The target is a hemerythrin family protein from Geobacter.

Target sequence: MGTADSSASNSNKASQKFIVWQDSYSVGVPKLDGQHKKIIDLINEVYDYLQGRTGLLDLGRILDDLSTYTQNHFADEEQLLRLAKYPEYEEHKKHHDWMMQRTRSIRSEYREKREDLSWELMDFLKKWWLSHIQSNDARYVPYVK

Starting minibinder sequence: MSKKERRKIASAIYDIIVSFDEQIAEVYKEYFKNGKSPKLYETIRELYKMQMEFFDMLDEVLKEQ

The predicted pose of the binder on its target:
């Protein structure tokens, strides 16, 4: 019976979100920040599906949405970087092109063979997007404000 | 090589690619602190070049045919 817990706030991790937005992820451009938040939301939806949560949309639809939204986001970001004459544009686009190819492959594998999605896939999505935002995107911030 | 093994190798290559991003970020900090030193910029370009070689390797590993 005691409700003891003095200091440990471990139970305060009540959030079920796989990735939680942090202000440090901002690139200082509201449109791009909004797009990054939406992509994080879509990744969290894939995670919720894999956790068996009720009321989720069909996984195929979620992956289609992730693929389409990512493509549109990369196009908008690349246009901004071109207009800003960002010196490392080509390297940044290579990261985008690779991820776009990867995202399409994930969708195709699910639709064709219904491959088991795995923790390794979720870990990859989290690593790529957070590294991309916090490293590759942060690098262009001085050029775009 | 099985599909599972191929994916594990690809994941390891991607971790290396991410480590280059970390190194590039550190050199960029020094670049801006040191008046945009041409030597530091050349180091940044070399790190990107090596990273792109790992992207090429990753693409090769992910091709199944």
């Amino acid at each position: 019976m005691g409700t003891a817990d003095s200091s440990a706030s471990n139970s305060n991790k009540a959030s079920q979100k796989f990735i939680v937005w942090q202000d440090s992820y901002s690139v200082g451009v509201p449109k791009l920040d909004g797009q990054h938040k939406k992509i994080i939301d879509l990744i969290n939806e894939v995670y919720d599906y894999l956790q068996g949560r009720t009321g989720l949309l069909d996984l195929g639809r979620i992956l289609d949405d992730l693929s389409t939204y990512t493509q549109n986001h990369f196009a908008d970001e690349e246009q901004l970087l071109r207009l800003a004459k960002y010196p490392e544009y080509e390297e940044h686009k290579k990261h985008h092109d690779w991820m776009m190819q990867r995202t399409r492959s994930i969708r195709s594998e699910y639709r064709e063979k219904r491959e088991d999605l795995s923790w390794e896939l979720m870990d990859f999505l989290k690593k790529w997007w957070l590294s991309h935002i916090q490293s590759n995107d942060a690098r262009y911030v001085p050029y775009v404000k | 090589m099985s599909k599972k093994e191929r994916r594990k190798i690809a994941s390891a290559i991607y971790d290396i690619i991410v480590s280059f991003d970390e190194q590039i970020a550190e050199v960029y900090k020094e670049y801006f602190k040191n008046g945009k030193s041409p030597k530091l910029y050349e180091t940044i370009r070399e790190l990107y070049k090596m990273q792109m070689e790992f992207f090429d390797m990753l693409d090769e590993v992910l091709k199944e045919q």

All structures and binding outcomes here are computed predictions, not experimental measurements.

Binder Y48, on helix 2, rests against target E88 and E91 and hydrogen-bonds to R139. Does Y48N weaken or strengthen the predicted grip?

Result: Neither, it is essentially unchanged. N48 still reaches both glutamates but loses R139. The binder shifts and gains contacts with target H95, which may compensate. The starting design remains the parent sequence, the best so far.

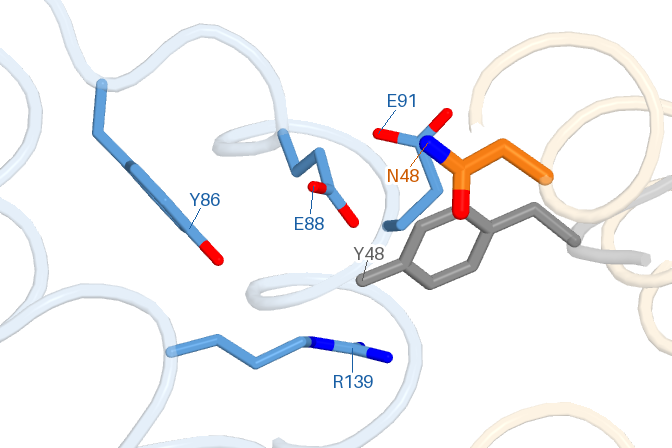
Y48N beside target E88, E91 and R139, with the old side chain gray, the new one orange and target residues blue. Dashes in these pictures mark polar contacts in a single prediction; the description keeps to bonds found in a majority of the models.

On helix 2, binder R45 forms salt bridges with target E88 and E91, and L58 lies against target W98. Does R45N+L58F undermine what the parent sequence does well?

Result: Yes, predicted binding falls sharply, and no reliable pose emerges. Lost charge pairing or crowding by the larger ring could be responsible.

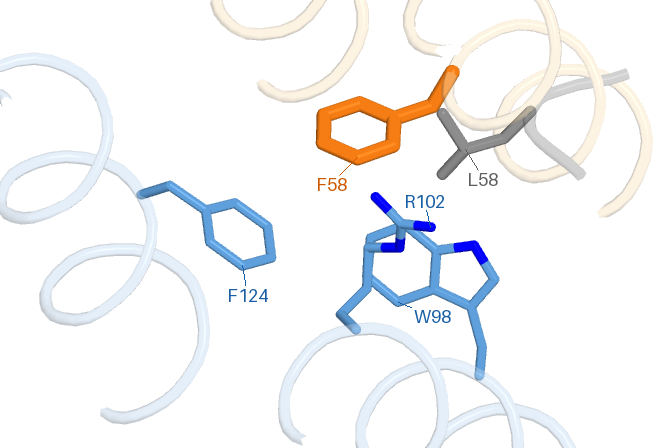
L58F with target W98, R102 and F124.

Binder Y14, on helix 1, touches target F124 and W128, hydrogen-bonding to the latter, while M52 on helix 2 touches target K94. Is Y14F+M52F a gain-of-affinity candidate?

Result: Yes, predicted affinity improves greatly. F14 gives up the hydrogen bond but adds target K127, and F52 spreads across target E91, K94 and H95. Both rings plausibly cover nonpolar surface well, though neither can take sole credit. This becomes the parent sequence.

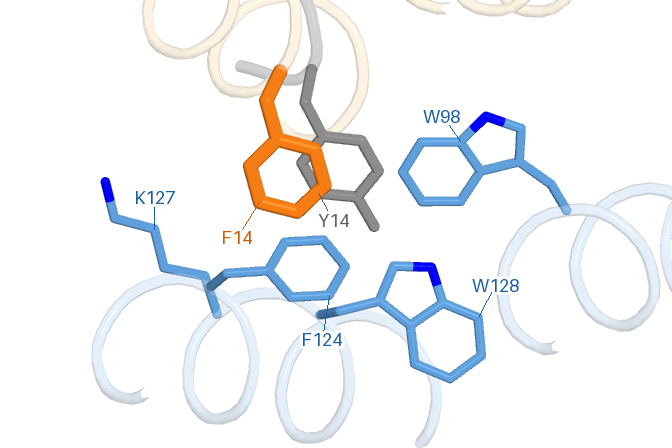
Y14F among target W98, F124, K127 and W128.

Binder K3 and Y31, both on helix 1, make no lasting contact with the target. Does K3R+Y31W improve complementarity?

Result: No, predicted binding is about the same. R3 only grazes target K113 and E115, and W31 brushes Y143, probably too lightly to matter. Neither mutation is kept.

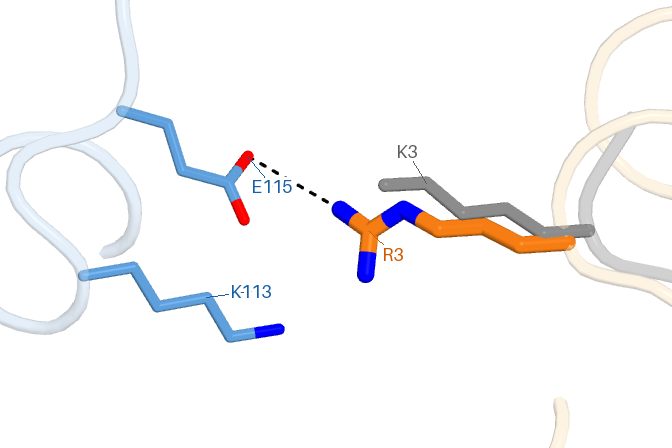
K3R near target K113 and E115.

Binder K3 is free of the target, whereas Y48 touches target E88, E91 and R139. What happens to binding in the K3F+Y48L candidate?

Result: It likely goes down. F3 finds no partner. L48 stays against the glutamates but cannot hydrogen-bond, and binder D21 loses its backbone bond with target R139. Position 48 may prefer a polar group, as tyrosine and asparagine both offer.

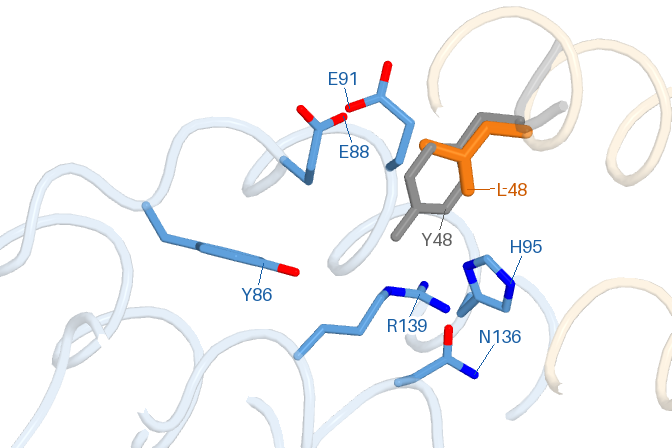
Y48L with target E88, E91 and R139.

In the parent sequence, binder R7 on helix 1 forms a salt bridge with target E120. Does R7K loosen or tighten the modelled grip?

Result: It tightens it, and the candidate becomes the parent sequence. K7 holds no steady contact, so the contacts do not explain the gain.

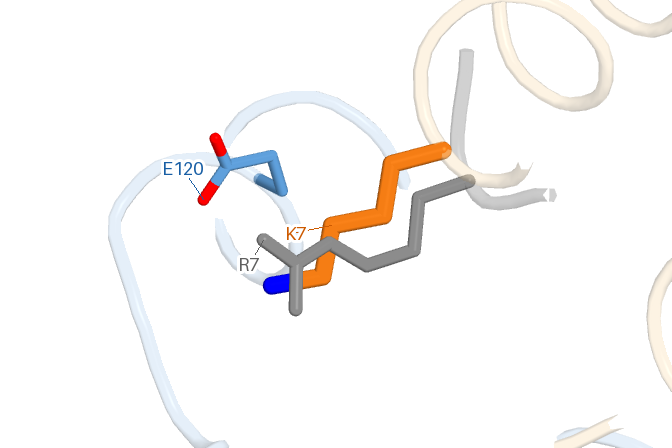
R7K near target E120.

Binder A25, on helix 1, skims target R139, and F55 on helix 2 sits against target H95 and W98. Does A25L+F55W undermine the parent sequence's fit?

Result: Yes, predicted binding is far worse, with no dependable pose. Both mutations add bulk, and either might overfill the interface.

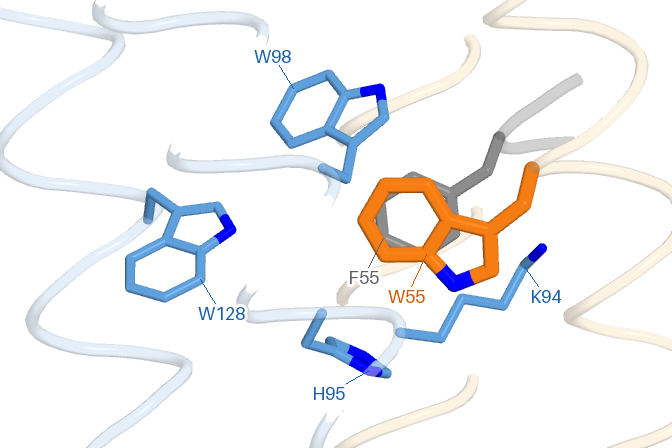
F55W among target K94, H95, W98 and W128.

Binder D15, on helix 1, pairs with target K127, while Y48 lies on target E88 and E91 and bonds to R139. Does D15Q+Y48H bring a gain in affinity?

Result: No, it greatly reduces predicted affinity. Neutral Q15 hardly reaches K127. H48 bonds to E88 instead of R139, and binder R45 loses its bridge to E88. These lost charge pairs may explain the drop.

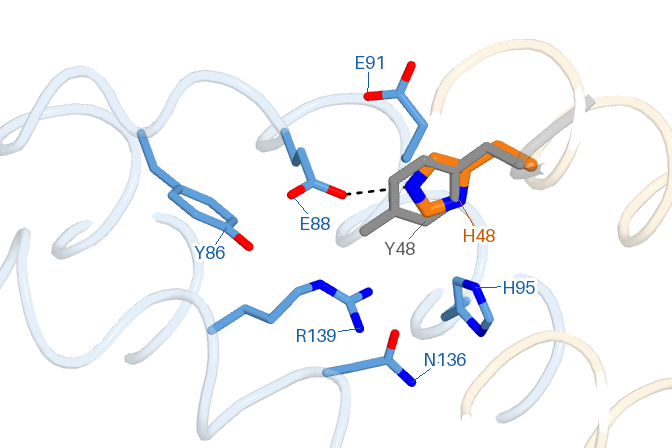
Y48H with target E88, E91 and R139.

Binder F32, on helix 1, leans on target Y143, and R45 bridges target E88 and E91. Does F32Y+R45Y make the surfaces more complementary?

Result: No, predicted binding worsens severely and the pose is uncertain. Both candidates lacking R45 have fared this way, suggesting that the acidic pair wants a positive partner, though each carries a second mutation.

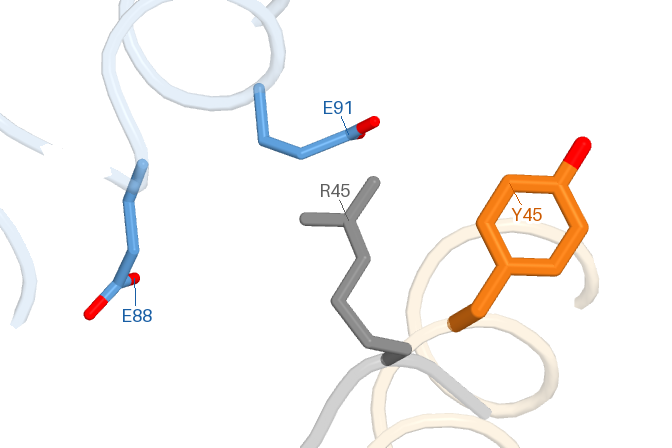
R45Y beside target E88 and E91.

Binder K3 has no stable partner, and F32 touches target Y143. What happens to binding with K3Q+F32L?

Result: It likely stays put. Neither new side chain holds on to the target, so the Y143 contact appears dispensable here. The parent sequence stays.

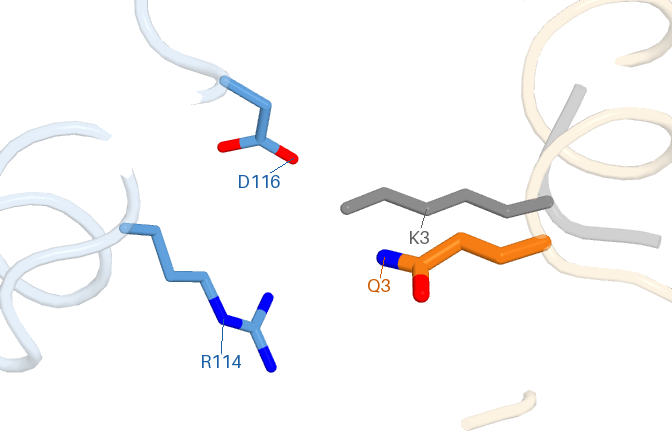
K3Q near target R114 and D116.

On helix 1, binder F14 nestles against target F124, K127 and W128, and Y28 against target E88 and R139. Does F14L+Y28R weaken or strengthen the grip?

Result: It weakens the predicted grip considerably. L14 no longer reaches W128. R28 forms a salt bridge with E88 but puts positive charge beside R139, while binder Y41 and R45 lose their bonds to E88. Repulsion, competition and reduced packing could all contribute.

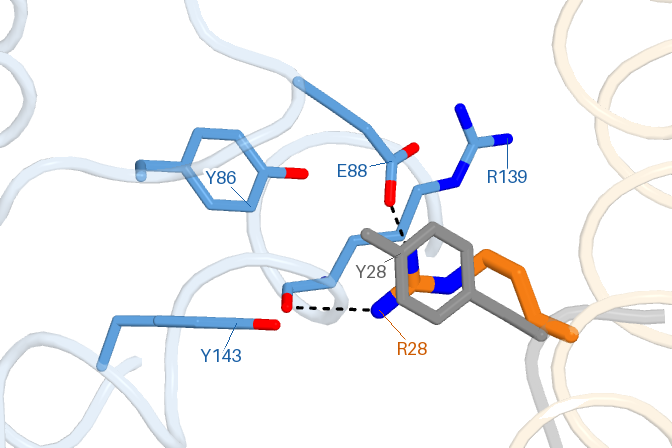
Y28R among target Y86, E88, R139 and Y143.

Binder A25 just brushes target R139, and Y28 covers target E88 and R139. Does A25S+Y28Q undermine the parent sequence's hold?

Result: Yes, predicted binding is much poorer. The binder adopts a different pose, with Q28 on target L117 and S25 out of contact. With Y28 replaced in two poor candidates, its ring may help fix the orientation, though neither isolates it.

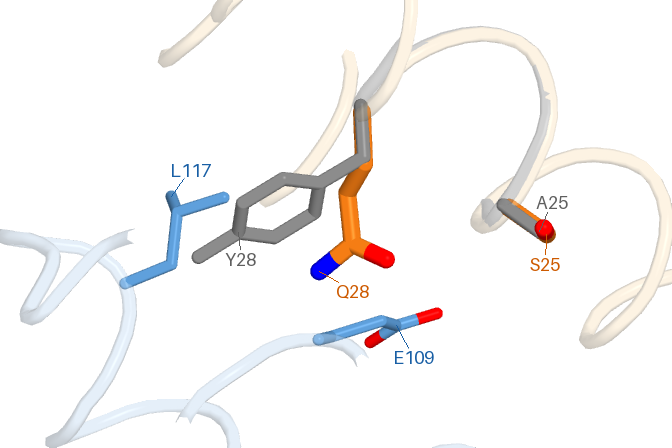
Y28Q and A25S with target E109 and L117, the old binder laid onto the new pose.

Binder F32 still rests on target Y143. Is F32L alone a gain-of-affinity mutation?

Result: No, predicted affinity is essentially unchanged. L32 leaves Y143, again suggesting that this contact adds little. The mutation is not kept.

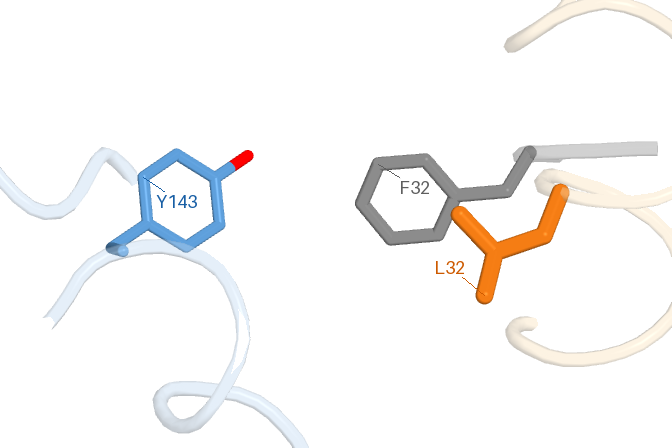
F32L beside target Y143.

Binder Q51, on helix 2, hydrogen-bonds to target H95. Does Q51E improve complementarity?

Result: No, predicted binding worsens. E51 keeps that bond, but binder D21 rearranges its contacts and L62 leaves target R102. The local contact does not account for the loss.

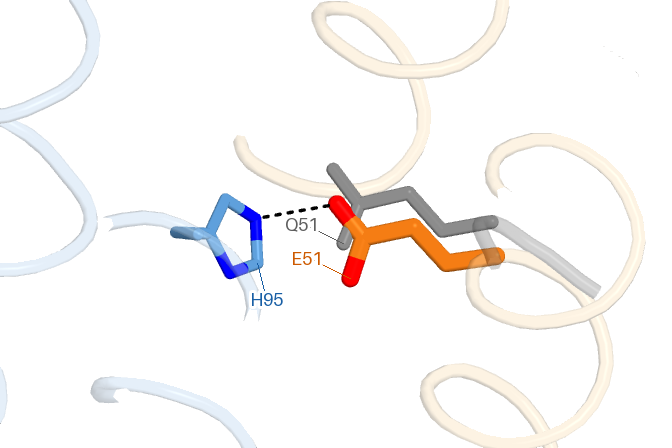
Q51E beside target H95.

On helix 2, binder Y41 touches and hydrogen-bonds to target E88, and L62 lies against target R102. What happens to binding in the Y41F+L62S candidate?

Result: It likely goes down a long way. F41 stays on E88 without the bonding hydroxyl, small S62 lets go of R102, and the pose shifts. Loosening both ends of the helix's contact surface may be the cause.

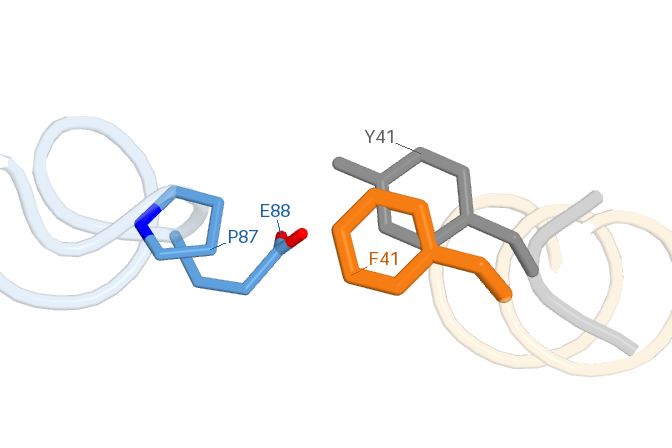
Y41F with target P87 and E88.

Binder A25 makes only glancing contact with target R139, and E46 on helix 2 has no regular partner. Does A25T+E46R weaken or strengthen the predicted grip?

Result: It strengthens it, giving a new parent sequence. T25 packs against R139 and hydrogen-bonds to both it and the backbone of target S135, while binder D21 gains a salt bridge to R139. R46 stays out of contact. Threonine's methyl and hydroxyl offer the likelier explanation, but the charge reversal may also help.

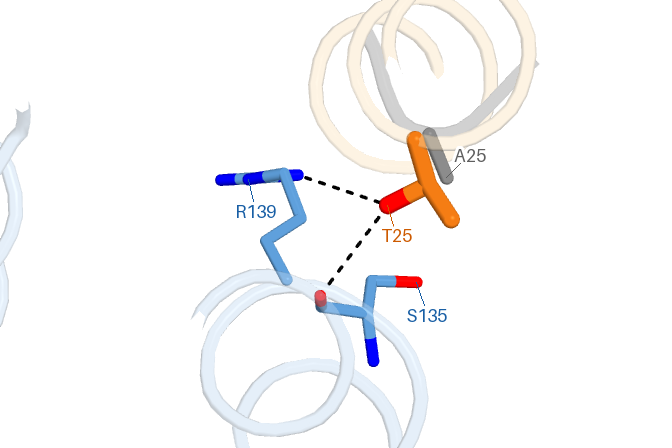
A25T with target S135 and R139.

Binder F52 spans target E91, K94 and H95. Does F52H undermine that fit?

Result: Yes, predicted binding declines. H52 retains only K94, suggesting that a smaller, more polar ring covers this patch less well.

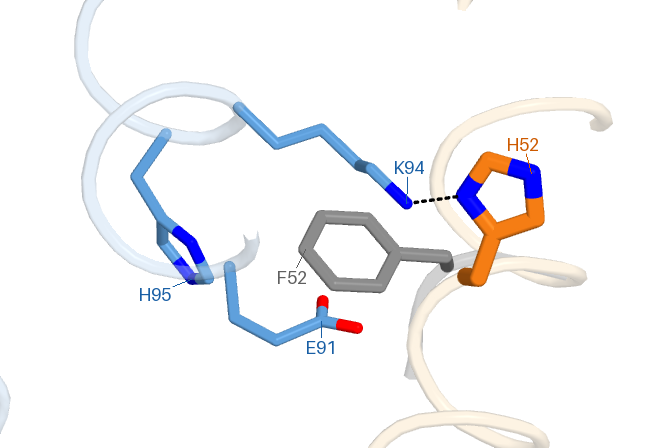
F52H beside target E91, K94 and H95.

Binder F14 now touches target W98, F124, K127 and W128, and F52 covers target E91, K94 and H95. Is F14M+F52W a gain-of-affinity candidate?

Result: No, predicted affinity holds level. M14 loses only W98, which W52 picks up while hydrogen-bonding to E91. Large, mostly nonpolar side chains seem acceptable at both sites, but the parent sequence stays.

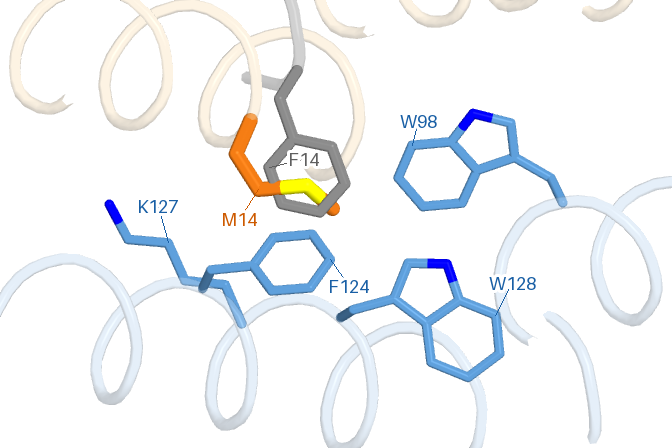
F14M among target W98, F124, K127 and W128.

Binder E22, on helix 1, grazes target S135, and Q51 bonds to target H95. Does E22K+Q51E improve complementarity?

Result: No, predicted binding is about the same, and neither mutation is kept. Both contacts persist. Q51E was harmful alone, so K22 may offset its charge, or the newer parent sequence may tolerate it better.

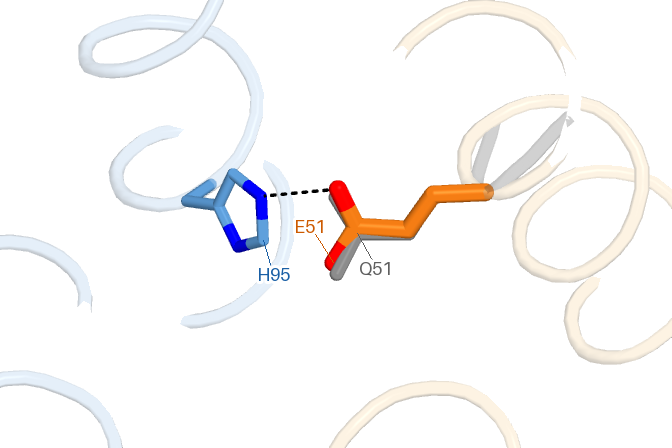
Q51E with target H95.

The best design carries R7K+Y14F+A25T+E46R+M52F. It is predicted to bind far better than the start, with a confidently modelled interface.

Final sequence: MSKKERKKIASAIFDIIVSFDEQITEVYKEYFKNGKSPKLYETIRRLYKMQFEFFDMLDEVLKEQ

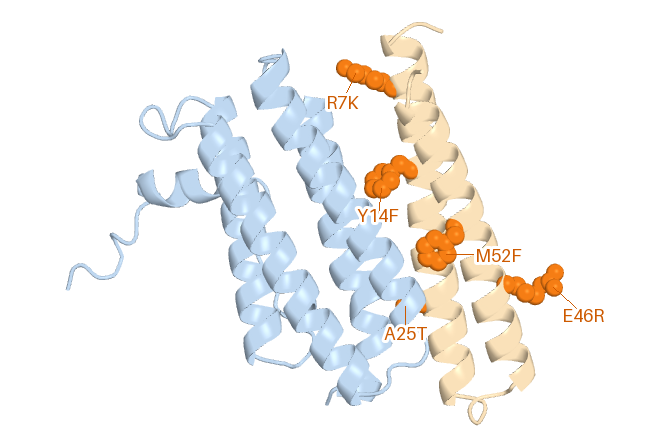
The final complex, with the target pale blue, the binder pale orange and side chains that differ from the start as orange spheres.

What does this target want from a binder? The predictions favor large nonpolar side chains at binder positions 14 and 52, with phenylalanine serving well against target F124 and W128 and against K94 and H95. Binder F55 and L58 pack on target W98. Around target R139, they favor small, hydrogen-bonding T25 alongside acidic D21. At target E88 and E91, they favor positive R45 and the tyrosines at 28, 41 and 48, while binder D15 pairs with target K127. Lysine is preferred to arginine at 7, and positions 3, 31 and 32 appear to contribute little.

The predictions argue against histidine at 52 and, in one background, glutamate at 51. On the weaker evidence of paired mutations, they also discourage replacing R45 or Y28, placing positive charge beside target R139, adding much bulk at 25 and 55, and removing the hydroxyl at 41 together with the leucine at 62.